The target is acyl carrier protein from Acetobacter.

Target sequence: MNSELISKKLIRVFCEAFPSLTKESAPDATIDNTPGWDSLATLTLFTLIEERMGIKIGYDSLTTVKSFSDIKKEIEKEVK

Starting nanobody, numbered sequentially along its chain: EVQLVESGGGLVQAGGSLRLSCVASGIDVSRNLIAWYRQPPGNERDWVATIYRDILLYADSVKGRFTVSRDNAKNTLYLQMNSLEPEDTATYYCWDLRSRIWGQGTLVTVSS

Predicted complex (target, then binder):
């Protein structure tokens, strides 16, 4: 799975988790600019990524990821 | 069919404690993300606490006072609420991420 396909699938996950996001805005999402991004939302994202993409991100990362870009990096580590 | 049934709500004085239960059917509480929410009178539902596998998460407003747990054999989640304040007055709900199903809620009233 290449970086472009990861981004496309991750955009869909973000839009599912955050109604305020669009396909255009999701890649730029951060905890600071996305309403409702609390710790439940981060866990929700990881759960959806596993379910929609078949990729399990280690839960050690729940406190360190703060953006779409951070989560994409975690996904790329798992598919390398 | 997914069903979540909350119970254990009631009237309690400030400083008191209550334990809420959420009995699930149609899903396995050990394998699904199920969250506690609350809806104060006239307000939106707010997330309270979640247990998922080994991960426990709490909203800042309840940290140190509320504890979430589960009993896999009974397919039940619990919310232990200690040091209750009048601001904790709300209807408390379970919610399942996968099915998007809510329980019917259980009312907690904290009097001063």
């Amino acid at each position: 799975m290449n970086s472009e396909l990861i981004s496309k699938k991750l955009i869909r996950v973000f839009c599912e988790a955050f109604p305020s996001l669009t396909k255009e805005s999701a890649p730029d999402a951060t905890i600071d600019n996305t309403p409702g991004w609390d710790s439940l939302a981060t866990l929700t994202l990881f759960t959806l990524i596993e379910e929609r993409m078949g990729i399990k991100i280690g839960y050690d990362s729940l406190t360190t990821v703060k953006s779409f870009s951070d989560i994409k990096k975690e996904i790329e580590k798992e598919v390398k | 069919e997914v069903q979540l049934v909350e119970s254990g709500g009631g009237l309690v004085q400030a400083g008191g404690s209550l334990r809420l239960s959420c009995v699930a059917s149609g899903i396995d509480v050990s394998r699904n993300l199920i969250a506690w929410y609350r809806q104060p009178p006239g307000n939106e539902r707010d997330w309270v606490a979640t247990i998922y596998r080994d991960i426990l998460l709490y909203a800042d407003s309840v940290k140190g006072r509320f504890t979430v747990s589960r009993d896999n054999a009974k397919n039940t989640l619990y919310l232990q609420m200690n040091s209750l304040e009048p601001e904790d007055t709300a209807t408390y709900y379970c919610w399942d991420l996968r099915s998007r199903i809510w329980g019917q809620g259980t009312l907690v009233t904290v009097s001063s």

Every structure and binding effect described here is computed, not measured.

## Round 1: Positions 50, 53 and 98

Q: Is Thr50→Val + Arg53→His + Arg98→Leu harmful or helpful?

A: Very helpful, the prediction says. In the binder's CDR2 loop, Val50 keeps threonine's contact with target Leu40, offering it a purely nonpolar surface. Arg53 had a salt bridge to target Glu50 and a hydrogen bond to Tyr59, but sat near the target's positive Lys56. His53 simply rests against Tyr59. In CDR3, Leu98 trades a salt bridge with target Glu51 for packing against it.

Binder Trp47 and Tyr52 also gain hydrogen bonds to target Asp38 and Glu50, respectively. No single change can take the credit, and all three enter the parent sequence.

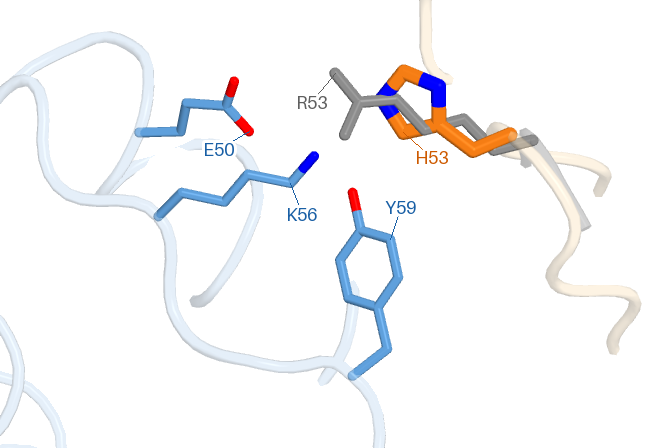
Arg53→His beside target Glu50, Lys56 and Tyr59, with the old side chain gray, the new one orange and target residues blue. In every panel, a dashed line is a polar contact in that particular model; only those that persist from model to model count as bonds in the text.

## Round 2: Positions 57 and 97

Q: Up, down or flat: where does Leu57→Tyr + Leu97→Gln send predicted binding?

A: Far down. In the parent, CDR2's Leu57 lies against target Ser39 and Leu43, and CDR3's Leu97 against target Thr44 and Thr47. The variant has no reliable placement, so its contacts are unknown. Tyrosine may be too bulky, or glutamine too polar. Both leucines stay.

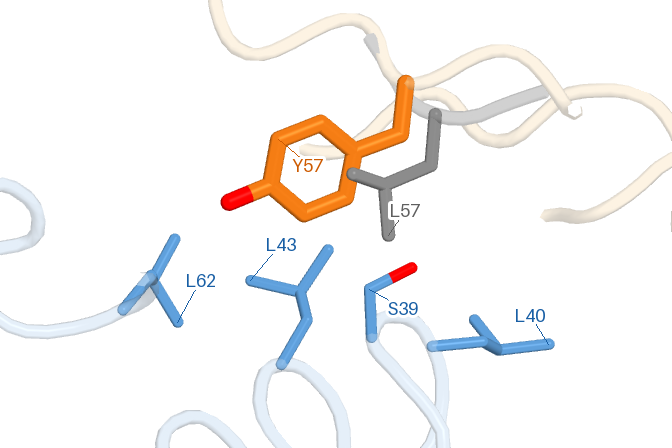
Leu57→Tyr near target Ser39, Leu40, Leu43 and Leu62.

## Round 3: Positions 50, 53 and 55

Q: Should I expect Val50→Thr + His53→Arg + Ile55→Leu to leave binding intact, or change it?

A: Expect it to change, much for the worse. Thr50 still touches target Leu40, but the hydrogen bond from binder Trp47 to target Asp38 disappears. Arg53 regains its salt bridge to target Glu50, along with its awkward closeness to Lys56. In CDR2, Leu55 keeps isoleucine's contacts with target Tyr59 and Leu62 but loses Leu43. Restoring a salt bridge evidently isn't enough, and the parent stands.

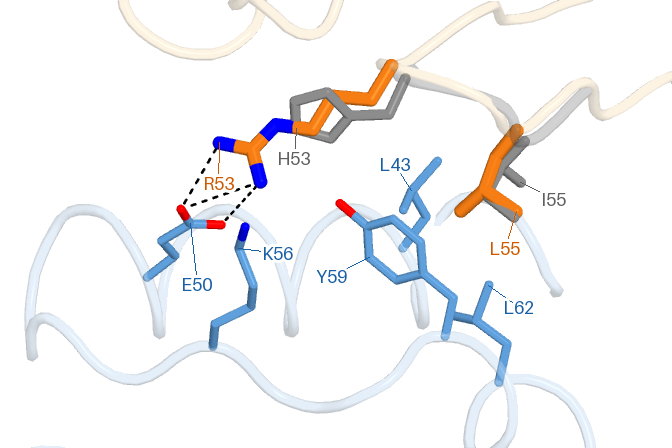
Ile55→Leu + His53→Arg with target Leu43, Glu50, Lys56, Tyr59 and Leu62.

## Round 4: Positions 33 and 52

Q: Is it true that Leu33→Phe + Tyr52→His would leave binding unaffected?

A: No, predicted binding rises. In CDR1, Leu33 touched target Leu43 and Thr47, and the larger Phe33 reaches Leu40 as well. In CDR2, Tyr52 lay against the same Leu43 and Thr47 and hydrogen-bonded to target Glu50. His52 stays on Leu43 and hydrogen-bonds to Thr47 instead. Fuller coverage of the target's leucines plausibly helps, though the two changes can't be separated. Both join the parent sequence.

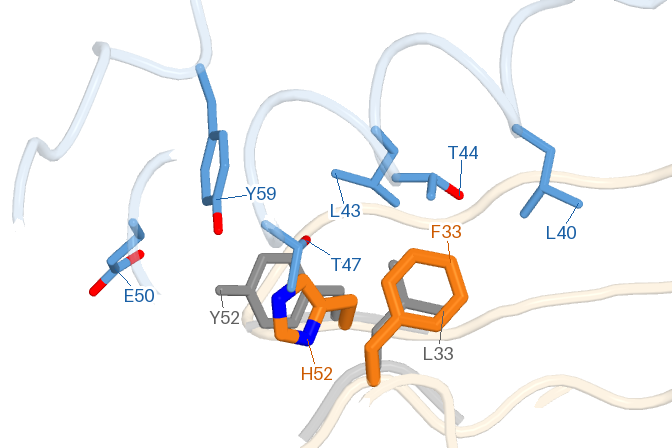
Leu33→Phe + Tyr52→His with target Leu40, Leu43, Thr44, Thr47, Glu50 and Tyr59.

## Round 5: Positions 57 and 100

Q: Does Leu57→Ile + Arg100→Glu do harm or good?

A: Considerable harm, as modelled. Ile57 keeps target Ser39 and Leu43 and adds Leu40, although binder Ile55 slips off target Leu62. In CDR3, Arg100 formed a salt bridge with target Glu16, despite the nearby positive charge of target Arg52. Glu100 makes no lasting contact. Reversing the charge that pairs with Glu16 is a likely cost, and neither change is kept.

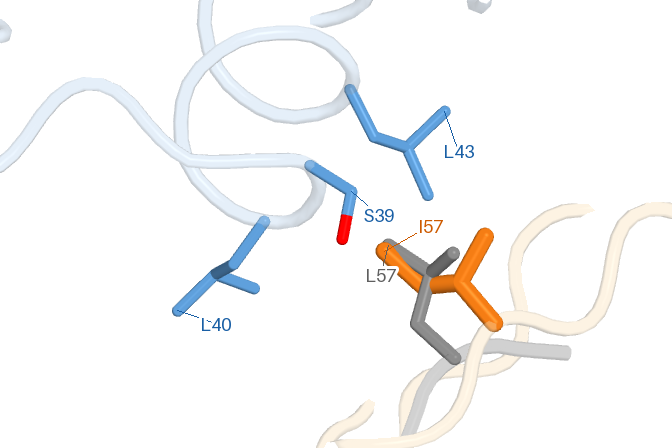
Leu57→Ile beside target Ser39, Leu40 and Leu43.

## Round 6: Positions 31 and 50

Q: Does Arg31→Ser + Val50→Thr move binding up, down or nowhere?

A: Down, by a wide predicted margin. CDR1's position 31 has no steady target contact with either residue. Thr50 still meets target Leu40, but as in round 3, binder Trp47 loses its hydrogen bond to target Asp38. A new hydrogen bond from binder His52 to target Tyr59 doesn't compensate. The repetition suggests that nonpolar valine suits this spot, though an indirect role for Arg31 remains possible. The parent is retained.

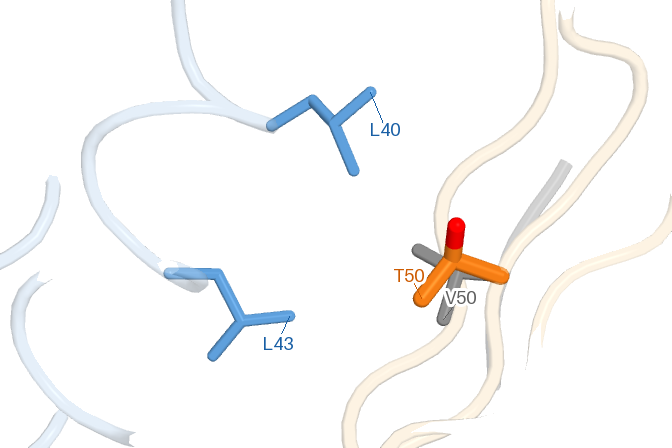
Val50→Thr next to target Leu40 and Leu43.

## Round 7: Positions 53 and 98

Q: Should I expect binding to hold steady with His53→Tyr + Leu98→His, or shift?

A: Expect a large shift for the worse. His53 sat against target Tyr59, whereas Tyr53 only grazes it, Glu50 and Lys56. His98 keeps leucine's contact with target Glu51 and adds a hydrogen bond to it, while binder Ile55 loses target Leu62. Looser packing around CDR2 may outweigh the polar gain. Neither change carries forward.

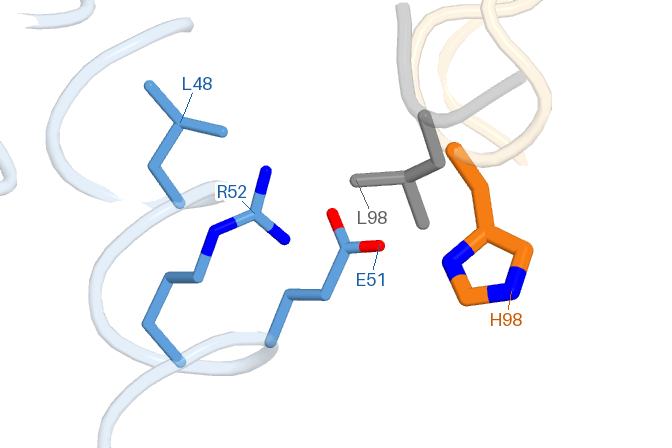
Leu98→His with target Leu48, Glu51 and Arg52.

## Round 8: Positions 33 and 97

Q: Is it true that Phe33→Ile + Leu97→Ile makes no difference to binding?

A: No, computed binding drops sharply. In the parent, Phe33 covers target Leu40, Leu43 and Thr47, and Leu97 meets target Thr44, Thr47 and Leu48. The variant's position on the target is uncertain. Both replacements are still hydrophobic, so shape may be the issue: isoleucine branches close to the backbone and lacks phenylalanine's reach. The parent stays.

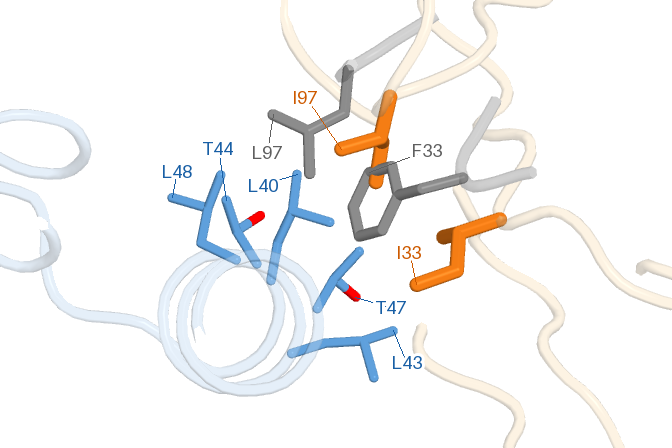
Phe33→Ile + Leu97→Ile with target Leu40, Leu43, Thr44, Thr47 and Leu48.

## Round 9: Positions 33, 57 and 100

Q: Is Phe33→Gly + Leu57→Ile + Arg100→Leu harmful or helpful?

A: Very harmful, by prediction, and no dependable binding arrangement emerges. Glycine removes the ring that covered target Leu40, Leu43 and Thr47. Leucine cannot replace arginine's salt bridge to target Glu16, and isoleucine reshapes the side chain facing target Ser39 and Leu43. Any of these could contribute, and all are dropped.

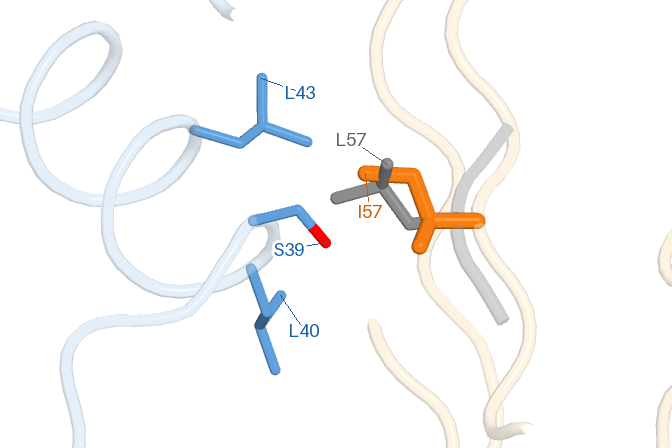
Leu57→Ile near target Ser39, Leu40 and Leu43.

## Round 10: Positions 57 and 98

Q: Up, down or flat: what does Leu57→Val + Leu98→Glu do to binding?

A: Steeply down in the model, which cannot place the variant with confidence. Valine shortens the side chain that reached target Ser39 and Leu43. Glutamate puts a negative charge where leucine lay against the target's negative Glu51, so repulsion is a reasonable suspect. The parent is unchanged.

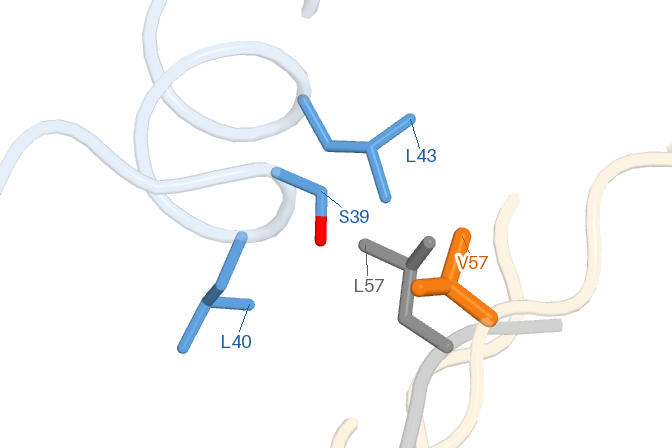
Leu57→Val near target Ser39, Leu40 and Leu43.

## Round 11: Positions 55 and 100

Q: Should I expect Ile55→Arg + Arg100→Ile to preserve binding, or alter it?

A: Alter it, with a large predicted loss and no trustworthy pose. Ile55 nestled among target Leu43, Tyr59 and Leu62, a hydrophobic patch that probably suits a long, charged arginine poorly. Ile100, meanwhile, has no charge to offer target Glu16. Both changes are discarded.

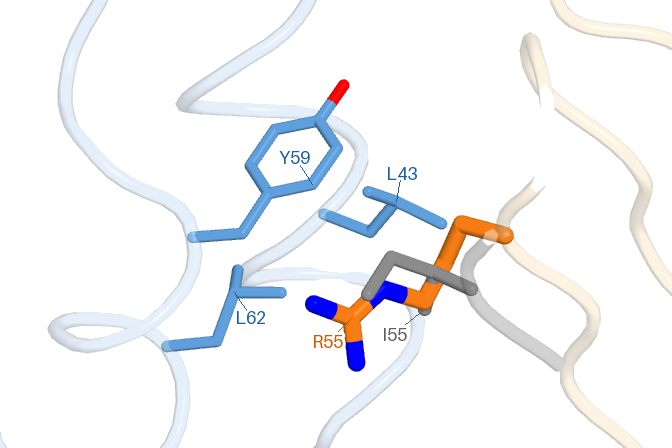
Ile55→Arg with target Leu43, Tyr59 and Leu62.

## Round 12: Positions 55, 57 and 97

Q: Is it true that binding is indifferent to Ile55→Arg + Leu57→Glu + Leu97→Gln?

A: No, it is predicted to fall heavily, and the variant finds no convincing fit. Ile55 and Leu57 both touched target Leu43, while Leu97 touched target Thr44, Thr47 and Leu48. Charged or polar groups in these places would have to shed water with few partners to replace it, which could explain the loss. The parent remains.

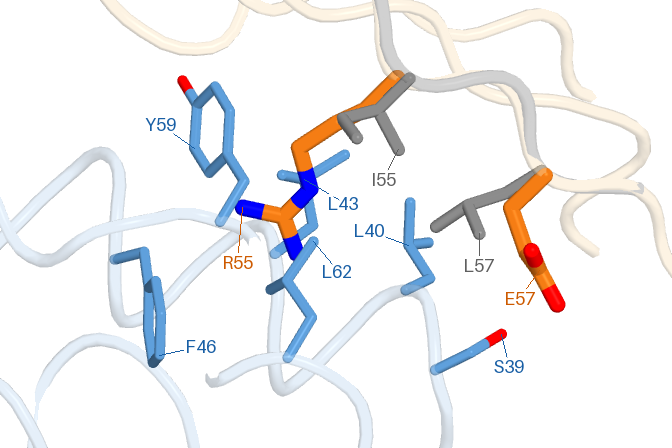
Ile55→Arg + Leu57→Glu, laid onto the parent's pose, with target Ser39, Leu40, Leu43, Phe46, Tyr59 and Leu62.

## Round 13: Positions 54, 97 and 100

Q: Does Asp54→Ile + Leu97→Ala + Arg100→Tyr hurt or help?

A: It hurts badly, according to a prediction that leaves the docking unresolved. CDR2's Asp54 only brushed target Tyr59, so the other changes are easier to suspect. Alanine is probably too short to span target Thr44, Thr47 and Leu48, and tyrosine cannot form a salt bridge with target Glu16. None is kept.

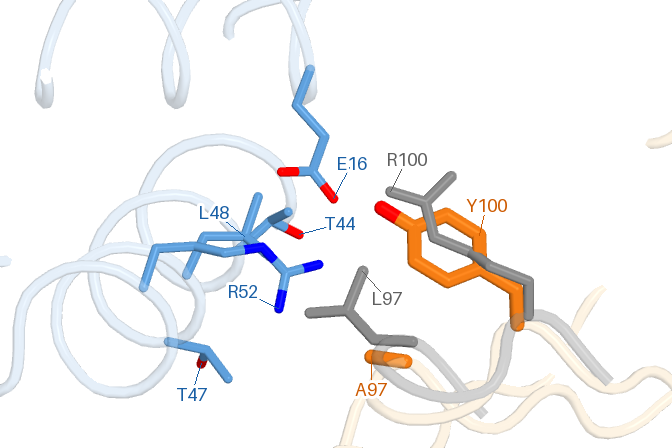
Leu97→Ala + Arg100→Tyr, laid onto the parent's pose, with target Glu16, Thr44, Thr47, Leu48 and Arg52.

## Round 14: Positions 57 and 97

Q: Is binding up, down or flat with Leu57→Gln + Leu97→Arg?

A: Far down, as computed, with no clear binding mode. Glutamine brings a polar amide to the site facing target Ser39 and Leu43, and arginine brings a charge to the one facing target Thr44, Thr47 and Leu48. Losing nonpolar packing is a plausible cause, as in round 12. The leucines stay.

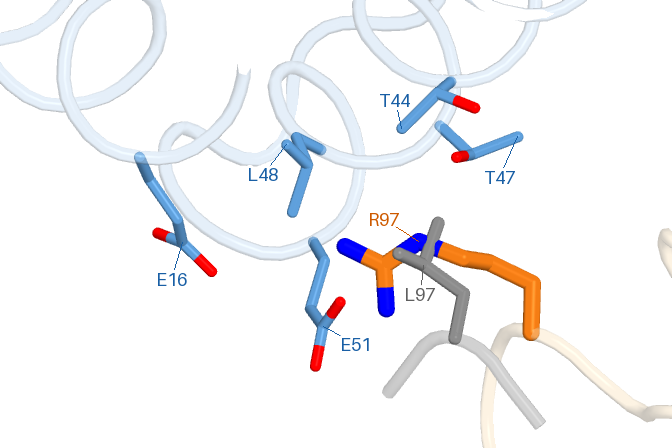
Leu97→Arg with target Glu16, Thr44, Thr47, Leu48 and Glu51.

## Round 15: Positions 55 and 56

Q: Should I expect Ile55→Val + Leu56→Glu to leave binding intact, or change it?

A: Expect a change for the better. Val55 is smaller than isoleucine but shares its branching near the backbone, and it still meets target Leu43, Tyr59 and Leu62. Its CDR2 neighbour at 56 has no steady target contact before or after, so glutamate may simply be more comfortable facing water.

Elsewhere, binder Phe33 picks up target Thr44, and binder Arg100 no longer sits close to target Arg52. The contacts don't reveal which change matters more. Both enter the parent sequence.

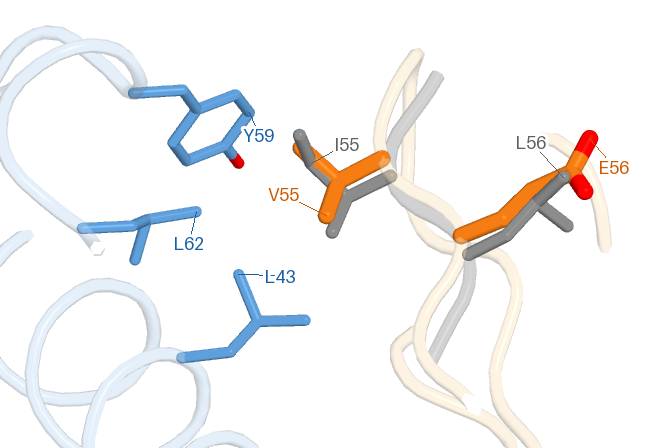
Ile55→Val + Leu56→Glu with target Leu43, Tyr59 and Leu62.

## Round 16: Positions 97 and 98

Q: Is it true that Leu97→Val + Leu98→Ile would leave binding unaffected?

A: No, predicted binding drops a long way, and the pose becomes uncertain. The leucines lay against target Thr44, Thr47, Leu48 and Glu51. Both replacements branch closer to the backbone and may fit that helix less well, or alter the shape of CDR3. The parent stands.

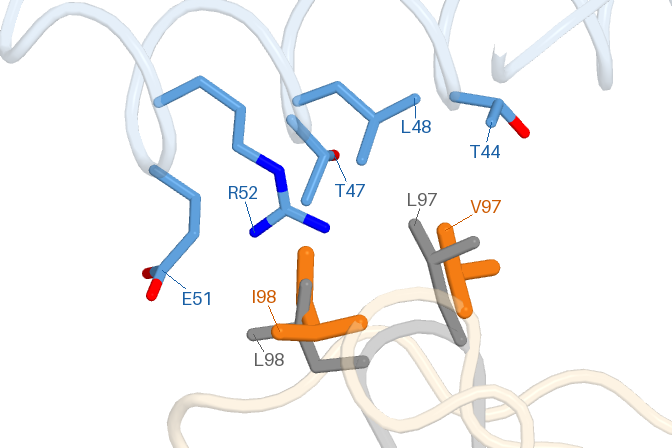
Leu97→Val + Leu98→Ile with target Thr44, Thr47, Leu48, Glu51 and Arg52.

## What this target wants

The best design comes from round 15. It has a confidently modelled interface and is predicted to bind far better than the start, carrying Leu33→Phe + Thr50→Val + Tyr52→His + Arg53→His + Ile55→Val + Leu56→Glu + Arg98→Leu.

Final sequence: EVQLVESGGGLVQAGGSLRLSCVASGIDVSRNFIAWYRQPPGNERDWVAVIHHDVELYADSVKGRFTVSRDNAKNTLYLQMNSLEPEDTATYYCWDLLSRIWGQGTLVTVSS

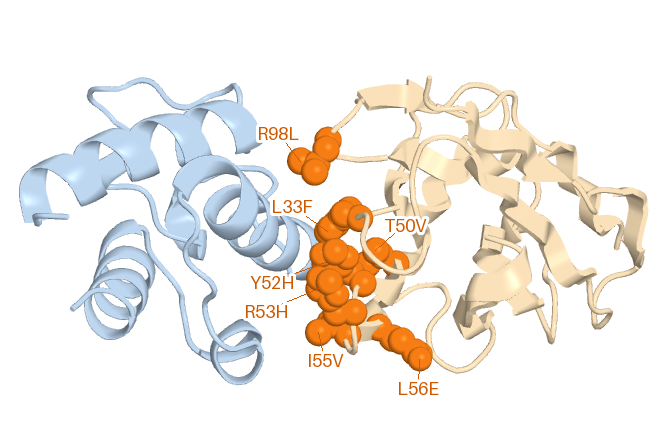
The final complex, with the target pale blue, the binder pale orange and side chains that differ from the start as orange spheres.

The predictions favor close, largely nonpolar coverage of the target helix bearing Leu40, Leu43, Thr44 and Thr47. On the binder, that means aromatic Phe33 across those residues, Val50 against Leu40, and leucines at 57 and 97. Val55, small and branched, suits the patch formed by target Leu43, Tyr59 and Leu62. Compact rings, His52 and His53, meet target Leu43 and Tyr59, while Leu98 rests on target Glu51.

Two polar links are worth preserving: framework Trp47's hydrogen bond to target Asp38, and Arg100's salt bridge to target Glu16.

The predictions argue against charged or polar residues at binder positions 55, 57 and 97, threonine at 50, shrinking Phe33 and replacing Arg100. Even conservative swaps of Leu57 and Leu97 appear only in much poorer variants. Since every round combines changes, these preferences are inferred from patterns, with no position tested alone.